Reading a nanobody interface on a flavodoxin family protein

How does a small binding domain hold a surface that is oily in one place and charged in the next? That is the problem posed by this site on a flavodoxin family protein from Clostridium botulinum, whose sequence here may be one domain of the whole. Helices offer hydrophobic side chains beside polar ones, lysine and glutamate lie close by, and a strand exposes backbone groups that can form hydrogen bonds. The binder is a nanobody. Structures and outcomes alike are computed: every effect reported here rests on how a structure prediction model rates the interface, and nothing has been measured.

Target sequence: MDGRNLLIKKIVALTGGPRKSGNSNCMAYSFVAVAQNNGFDVTRFDTAFMHIRVCHACNQCFSKEKACIFDDNFNKIVQNLLDADLIVIVFPVYWYIFPEQLKAAIDKMYSFFVAGKDFSGKQCVLIACREEKTTDTFTGVKFAYEKIIELMNCQSIVKF

Starting nanobody, the first parent sequence: QVQLQESGGGLVQPGGSLRLSCAASGSLSSIQVIGWYRQDPGKGRELVALIASGGNTDYAGSVKGRFTISRDNAKNTVYLEMSSLKPEDTAVYYCNALKAVDPYIIAFFWGQGTQVTVSS

The predicted pose of the binder on its target:
């Protein structure tokens, strides 16, 4: 086992594509299959099909043994996110930013910051799609992402 | 940023062979993963084969032993050699590339597709 595998064992993939057969979701499936074939523990959550409620800014994160007191499907992915060495976010860019349901899940990751959960050893990467050839499609989502991982003290390292 | 152009599709009888080509703009060595997907009307795109920049390959179970993916860096072209073709291999075949476009984002790019039809 080479030394790089000792640093990344568990991968969580969050998808944001709104159609199960959509191009970004098909890409995410292929990533998961390849990673599993190479010995990684990979779990995928398709946020567009999970009933994740918007954050209500109640500040009760982790107050009742769950990340969110509303006990929606975000709470089902929490332990996988906490255990992950690598978080992969795969999505089509909608209005220059994350799709709505994916963003709802990302919003609730604020609970980890509130509860002081340590993300400093984790890596994150975005895999984003655009169909048209427009300039600077990724500028807005890149900036938002940079600030999020900076706050979470997580590293963004592009590696395949 | 990456443009992909597929070619080599066509009509072939069961048991026949085809070679698909995917020509990429720029250098293949700068692209992390190139692959082939296929799609029936009304369905999602299904992975067929991948080749990483380091040369490692992976195949869908349904095509193992019949299809071979390869690359020619000098020609910036990836090939899918298809043999022992079956009617269920009928689909539009798409080339796909994953490329790091900055330190934070891997983008993926699709070609326009080429039709493969296997019928008697």
């Amino acid at each position: 086992m080479d030394g790089r595998n000792l640093l990344i064992k568990k991968i969580v993939a969050l998808t944001g594509g709104p159609r199960k057969s959509g191009n970004s979701n098909c890409m995410a499936y292929s990533f998961v299959a390849v990673a599993q074939n190479n010995g990684f523990d990979v779990t995928r959550f398709d946020t567009a099909f999970m009933h994740i409620r918007v954050c209500h800014a109640c500040n009760q994160c982790f107050s009742k043994e769950k990340a969110c007191i509303f006990d929606d499907n975000f709470n089902k992915i929490v332990q996988n996110l906490l255990d992950a060495d690598l978080i992969v976010i795969v999505f089509p860019v909608y209005w220059y930013i994350f799709p709505e349901q994916l963003k709802a899940a990302i919003d609730k990751m604020y609970s980890f910051f509130v509860a002081g959960k340590d993300f400093s050893g984790k890596q994150c990467v975005l895999i984003a799609c655009r169909e048209e050839k427009t300039t600077d499609t990724f500028t807005g989502v890149k900036f938002a992402y940079e600030k999020i991982i900076e706050l979470m003290n997580c590293q963004s390292i592009v590696k395949f | 940023q990456v443009q992909l152009q597929e070619s080599g599709g066509g009509l072939v009888q069961p048991g026949g062979s085809l070679r698909l080509s995917c020509a990429a703009s720029g250098s293949l060595s700068s692209i992390q993963v190139i692959g082939w997907y296929r799609q029936d009307p009304g369905k999602g795109r299904e992975l067929v084969a991948l080749i990483a920049s380091g040369g490692n390959t992976d195949y869908a179970g349904s095509v193992k032993g019949r299809f071979t993916i390869s690359r020619d860096n000098a020609k910036n072209t990836v090939y899918l050699e298809m043999s022992s073709l079956k009617p269920e291999d009928t689909a539009v075949y798409y080339c796909n590339a994953l490329k790091a476009v900055d330190p934070y984002i891997i983008a993926f790019f699709w070609g326009q597709g080429t039709q493969v039809t296997v019928s008697s």

In the starting model, most of the contact comes from the nanobody's CDR3. Its I106 shares backbone hydrogen bonds with target L126 and A128, its D102 forms a salt bridge with target K142, and its Y104 lies among target K142, Y145, E146, I149 and S156.

What happens when two CDR3 side chains are cut back together, L98→G and Y104→V?

Result: The design is expected to be a weaker binder than the parent sequence, which stays as it is. In the parent, L98 rests against target M27 and Y104 covers its five-residue pocket. The model gives no dependable placement for the variant, so its new contacts cannot be read. Lost side-chain bulk is a plausible reason, but the pair doesn't show which substitution matters more.

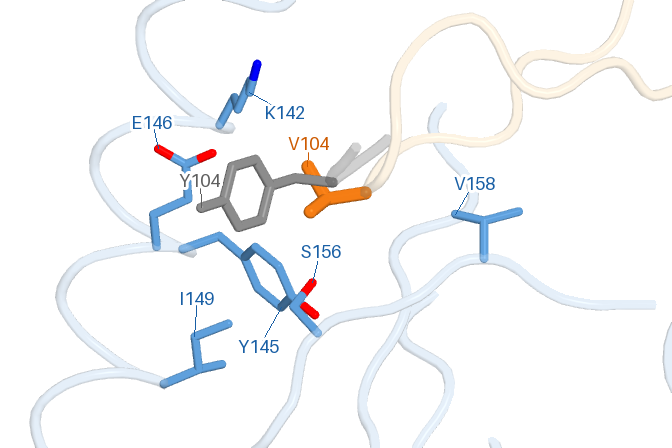
Close-up of Y104→V, with the old side chain in gray, the new one in orange and target residues K142, Y145, E146, I149, S156 and V158 in blue. Only one of the repeated predictions is pictured each time, with dashes for its possible hydrogen bonds; the text goes by what most predictions agree on, which may be fewer bonds.

P103, also in CDR3, only grazes target S156, I157 and V158. Does a larger hydrophobic side chain, P103→L, suit the spot?

Result: A weaker binder is expected, and P103 stays. The variant's position is not predicted reliably, so the contacts can't explain the drop. One possibility is that losing proline's rigid ring lets the loop loosen.

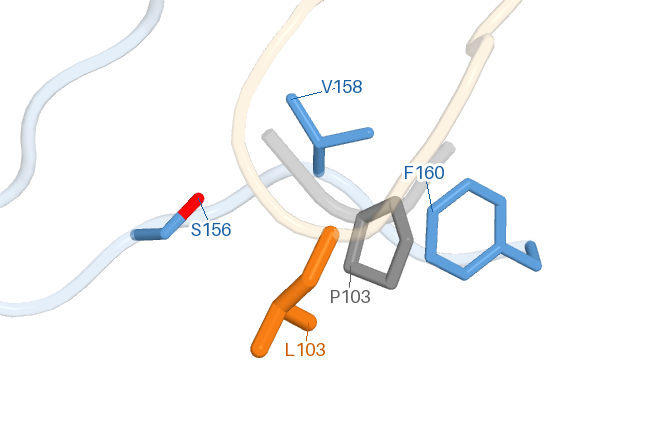
Close-up of P103→L beside target residues S156, V158 and F160.

F108, near the end of CDR3, lies against target N23, S24, M27, I127, A128 and C129. What if the whole side chain is removed, F108→G?

Result: This design is expected to be a stronger binder, and G108 joins the parent sequence. The aromatic contacts vanish, yet the backbone hydrogen bonding with target A128 remains. Perhaps the bulky ring was crowding the site, so that its many contacts cost more than they gave.

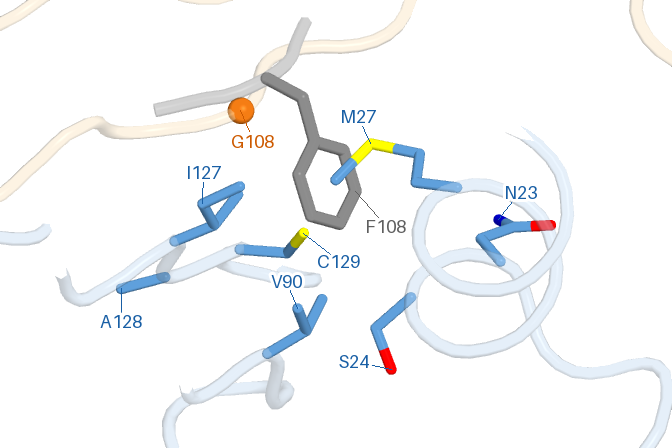
Close-up of F108→G, with target residues N23, S24, M27, V90, I127, A128 and C129.

Three CDR3 substitutions now come at once: N96→V, L98→Y and P103→V. How does the combination fare?

Result: It is expected to be a much weaker binder, and the parent sequence is kept. There, N96 and L98 both touch target M27, while the backbone of P103 hydrogen-bonds to target S156. No trustworthy pose emerges for the variant, and the three changes can't be separated, so the cause stays open.

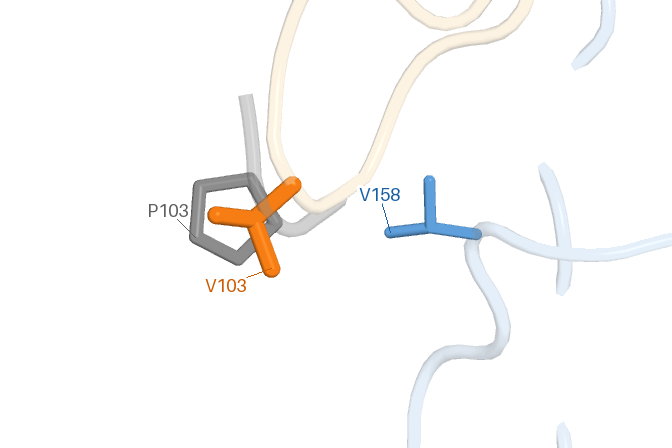
Close-up of P103→V near target residue V158.

What do S53→R in CDR2 and N96→L in CDR3 do together?

Result: Weaker predicted binding, so neither is carried forward. S53 has no steady target contact, and R53 gains only a glancing one with target F160. L96 keeps the contact with target M27 that N96 had, while the nanobody's R45 loses its contact with target N23. A long charged side chain that finds no partner may be a burden, though the pair leaves this unproven.

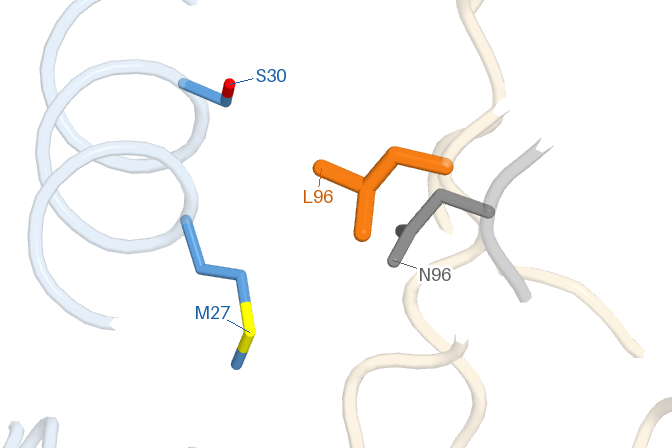
Close-up of N96→L with target residues M27 and S30.

Position 103 comes up again, this time with an aromatic ring. Is P103→F an improvement?

Result: The model expects a weaker binder, and P103 remains. Here the contacts look better, not worse: F103 rests on target I157 and shares backbone hydrogen bonding with target V158, and D102 regains its salt bridge with target K142. What is lost is the backbone hydrogen bond to target S156. The listed contacts don't account for the result.

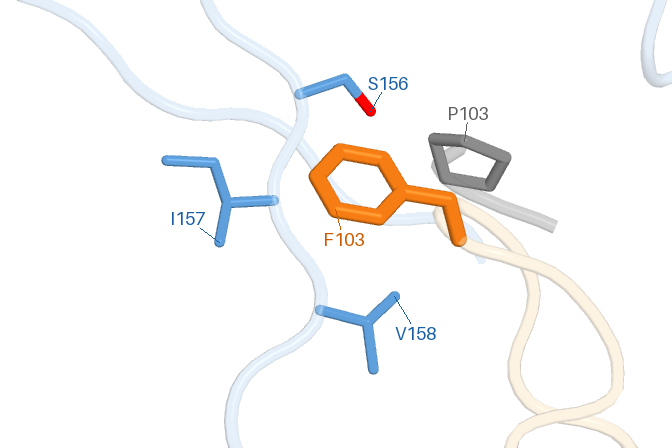
Close-up of P103→F with target residues S156, I157 and V158.

In the current parent, Y104 sits against target Y145, E146, I149 and S156. Can a purely aliphatic side chain, Y104→I, replace it?

Result: Not according to the prediction, which is for a weaker binder; Y104 stays. I104 touches target K142, Y145 and E146 but no longer reaches I149 or S156, and R45 also loses target N23. Isoleucine is smaller than tyrosine and has no hydroxyl, which probably leaves this mixed pocket less well filled.

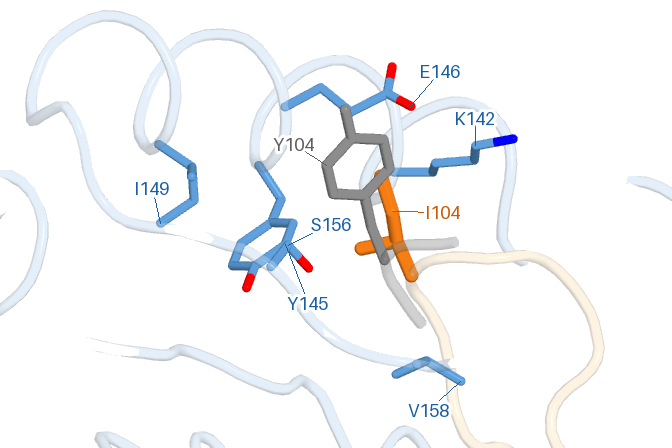
Close-up of Y104→I with target residues K142, Y145, E146, I149, S156 and V158.

L98→P and D102→V are introduced together in CDR3. What follows?

Result: A much weaker binder is expected, and the parent sequence is unchanged. In it, L98 meets target M27 and D102 lies against target K142. The variant's pose is too uncertain to read. Valine cannot offer lysine a negative charge, which may contribute, but the effect of the proline is not isolated.

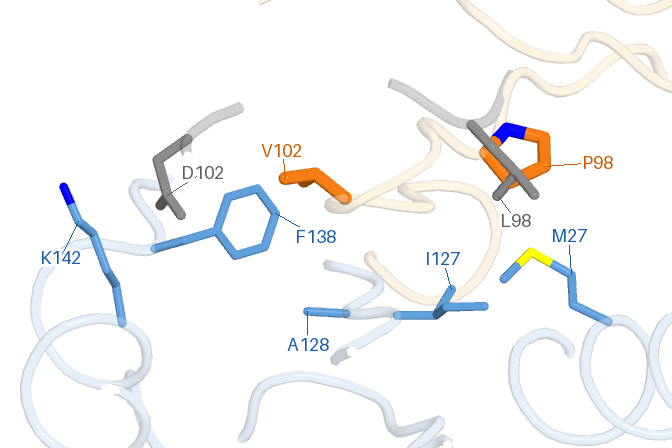
Close-up of L98→P and D102→V, the variant laid onto the earlier design's pose, with target residues M27, I127, A128, F138 and K142.

Now I105→T and G108→S are paired, both near the end of CDR3. Does added polarity help?

Result: The design is expected to bind much more weakly, so I105 and G108 are retained. I105 rests on target L126, V141 and K142, and G108 keeps its backbone hydrogen bonding with target A128. With no reliable variant pose, the best inference is that threonine is too small and polar for a largely hydrophobic contact; serine's share is unknown.

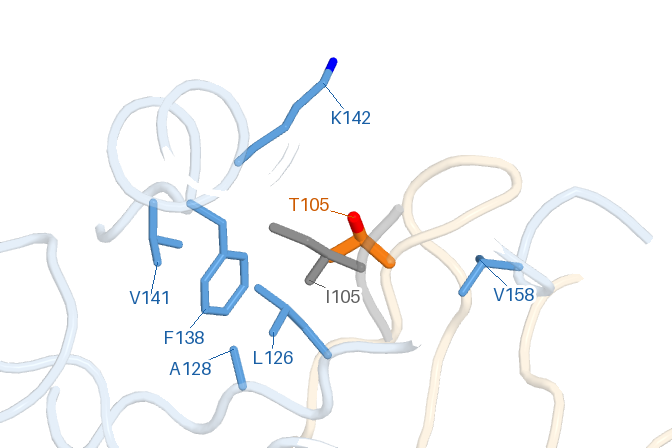
Close-up of I105→T, the variant laid onto the earlier design's pose, with target residues L126, A128, F138, V141, K142 and V158.

Three loops change together: Q32→I in CDR1, A52→G in CDR2 and N96→L in CDR3. What does the model make of them?

Result: A stronger binder is expected, and all three enter the parent sequence. I32 lightly meets target F31 and V34, G52 comes close to V34, and L96 keeps target M27. The whole pose shifts: V33 gains target S30 and V34, and the side chain of Y37 hydrogen-bonds to the backbone of target C26, while Y37's contact with S30 and R45's contacts with N23 disappear. More hydrophobic surface may help, but no single substitution can claim the gain.

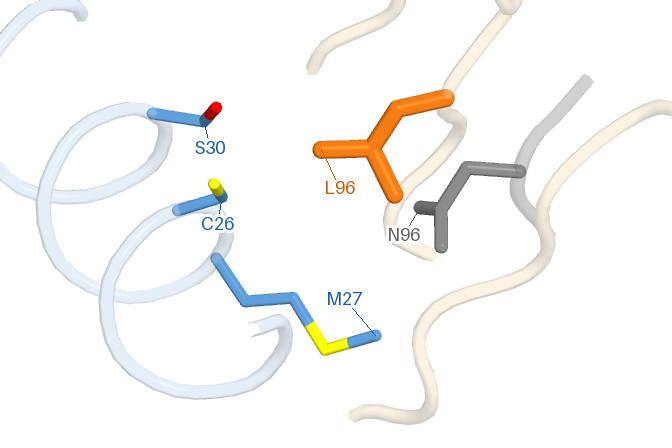
Close-up of N96→L with target residues C26, M27 and S30.

I106 lies at the heart of CDR3, against target F31, V125 and I127. Will another hydrophobic residue, I106→M, do as well?

Result: It is expected to be a much weaker binder, and I106 stays. Yet the listed contacts are identical, including the backbone hydrogen bonds with target L126 and A128. They therefore don't explain the loss; methionine's longer, more flexible chain may simply fit less well.

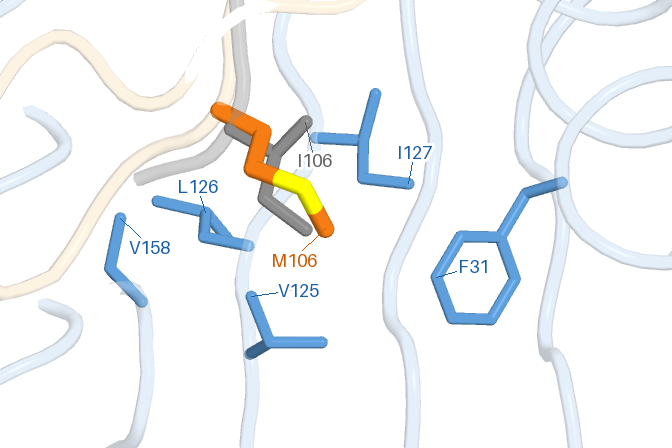
Close-up of I106→M with target residues F31, V125, L126, I127 and V158.

Does I106→M fare differently when A100→N, also in CDR3, accompanies it?

Result: Again the prediction is a much weaker binder, and neither substitution is kept. N100 just reaches target I157 and V158, M106 repeats the contacts of I106, and V33 loses target S30. The result agrees with the previous one for M106 but says little about N100.

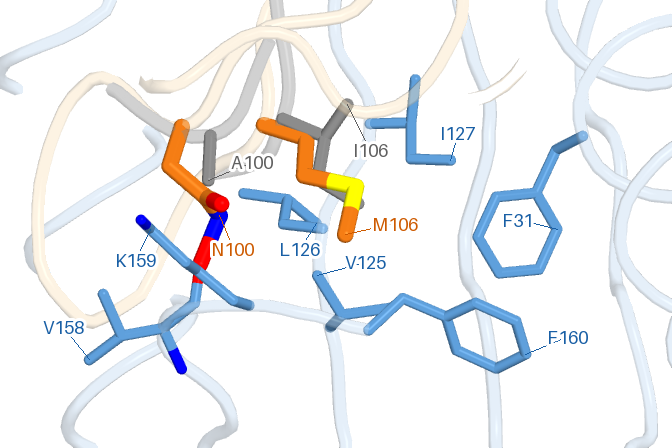
Close-up of A100→N and I106→M with target residues F31, V125, L126, I127, V158, K159 and F160.

What if A100→N is paired instead with V101→I, its CDR3 neighbor?

Result: This design is expected to be a stronger binder, and both substitutions join the parent sequence. Neither A100 nor V101 had a steady target contact. N100 now brushes target I157 and K159, while I101 rests on target F138. Isoleucine's extra bulk plausibly helps it meet that ring, although the two effects remain joined.

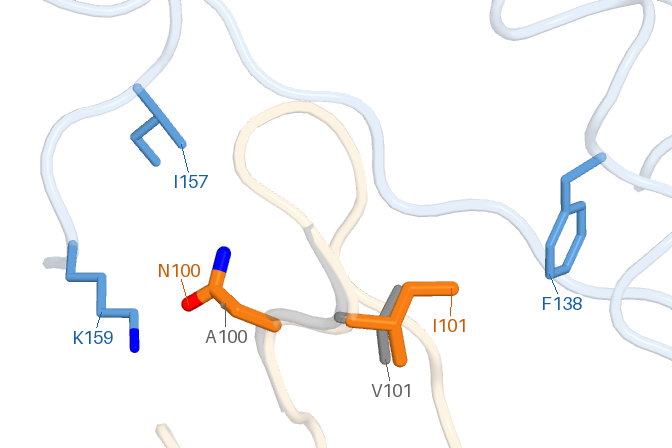
Close-up of A100→N and V101→I with target residues F138, I157 and K159.

L28 in CDR1 is exchanged for its isomer, L28→I. Does it matter?

Result: Hardly at all: the design is expected to bind about as well as the parent sequence, which keeps L28. Neither side chain has a steady target contact, which fits the flat outcome.

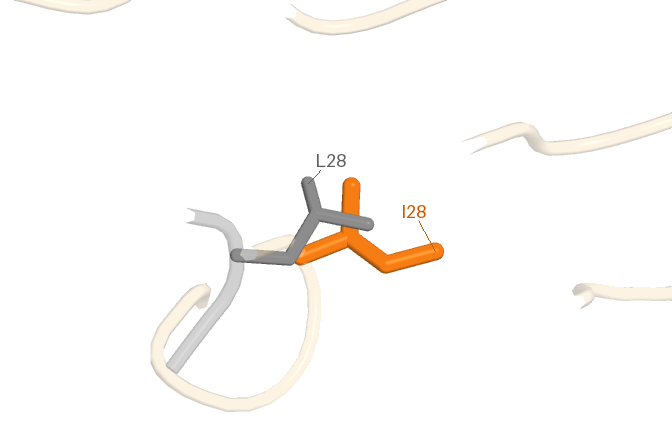
Close-up of L28→I, with no target residue near enough to be drawn.

I105→L and G108→P are tried together. Can CDR3 accept this pair?

Result: A weaker binder is expected, and the parent sequence holds. L105 keeps all of I105's contacts, with target L126, F138 and K142, and P108 rests on M27 and C129. Elsewhere, L96 loses target M27, Y104 loses I149 and I106 loses F31, though Y104 gains a hydrogen bond to E146. Proline's stiff ring may disturb the loop, but I105→L could also contribute.

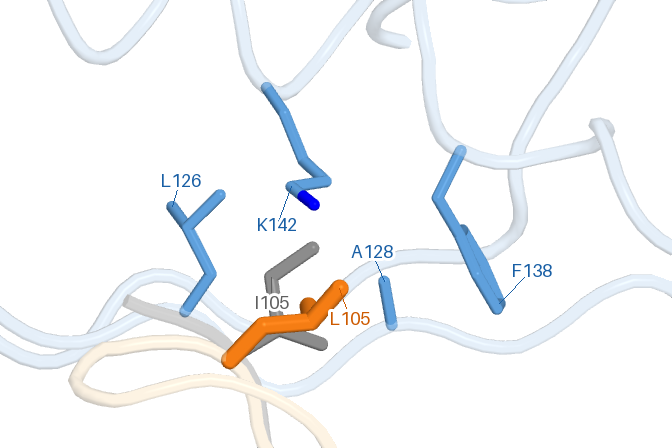
Close-up of I105→L with target residues L126, A128, F138 and K142.

L50 in CDR2 sits against target Y29 and S30. What does a larger aromatic residue, L50→F, do?

Result: The design is expected to be a much weaker binder, so L50 stays. F50 lies on target A33 and V34 instead. N100 and P103 gain hydrogen bonds, but N56 loses its bond to target N38, and both L98 and I106 lose target F31. The ring is probably too large for leucine's place.

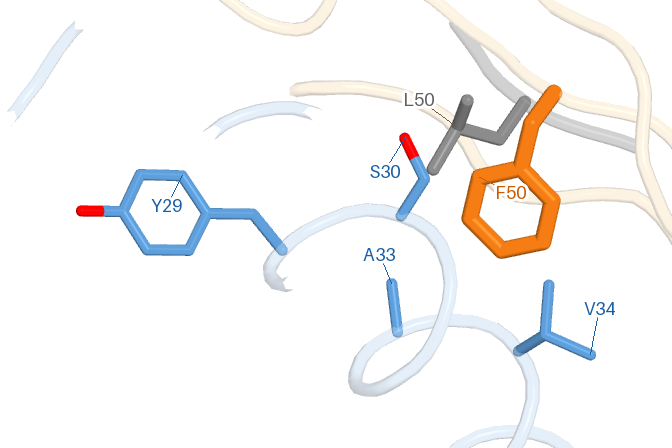
Close-up of L50→F with target residues Y29, S30, A33 and V34.

The best design overall is therefore the last parent sequence, which carries Q32→I, A52→G, N96→L, A100→N, V101→I and F108→G. It is predicted to bind much more strongly than the starting nanobody, and its modelled interface is confident.

Final sequence: QVQLQESGGGLVQPGGSLRLSCAASGSLSSIIVIGWYRQDPGKGRELVALIGSGGNTDYAGSVKGRFTISRDNAKNTVYLEMSSLKPEDTAVYYCLALKNIDPYIIAGFWGQGTQVTVSS

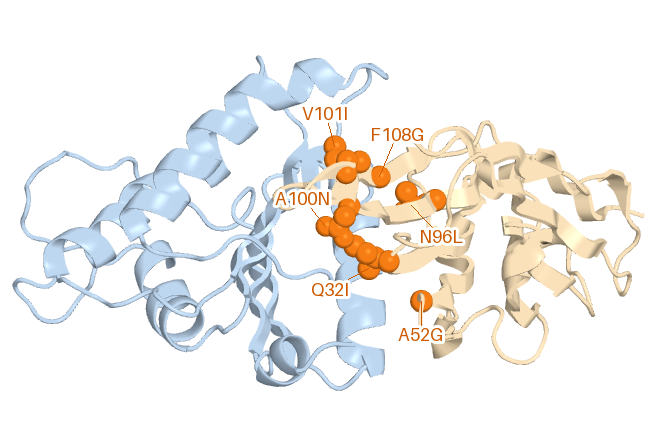
The whole final complex, with the target in pale blue, the binder in pale orange and the side chains that differ from the start as orange spheres.

What does this target want from a binder? The predictions favor a CDR3 whose backbone pairs with target L126 and A128 and whose I106 stays isoleucine, since methionine fails there even with the same contacts. They favor tyrosine at 104, in the mixed pocket around target K142, E146 and I149. At 105 an aliphatic residue looks suitable, with isoleucine the safest choice, though both alternatives were tested only in pairs. Aspartate at 102 offers target K142 an opposite charge, and its replacement by valine was also tested only in company.

At 108, glycine is favored over phenylalanine; serine and proline appear only in losing pairs. P103 is best left alone, as leucine and phenylalanine each lower the prediction. L50 should stay leucine, not a larger ring. L98, which meets target M27 and F31, is best kept too, though its replacements never stood alone. Leucine at 96 can hold target M27, but it appears in both a losing and a winning combination, so its own value is unsettled, as are the separate shares of I32, G52, N100 and I101. What to avoid, on these predictions, is bulk at 50 and 108, and trusting a longer contact list to mean a better binder.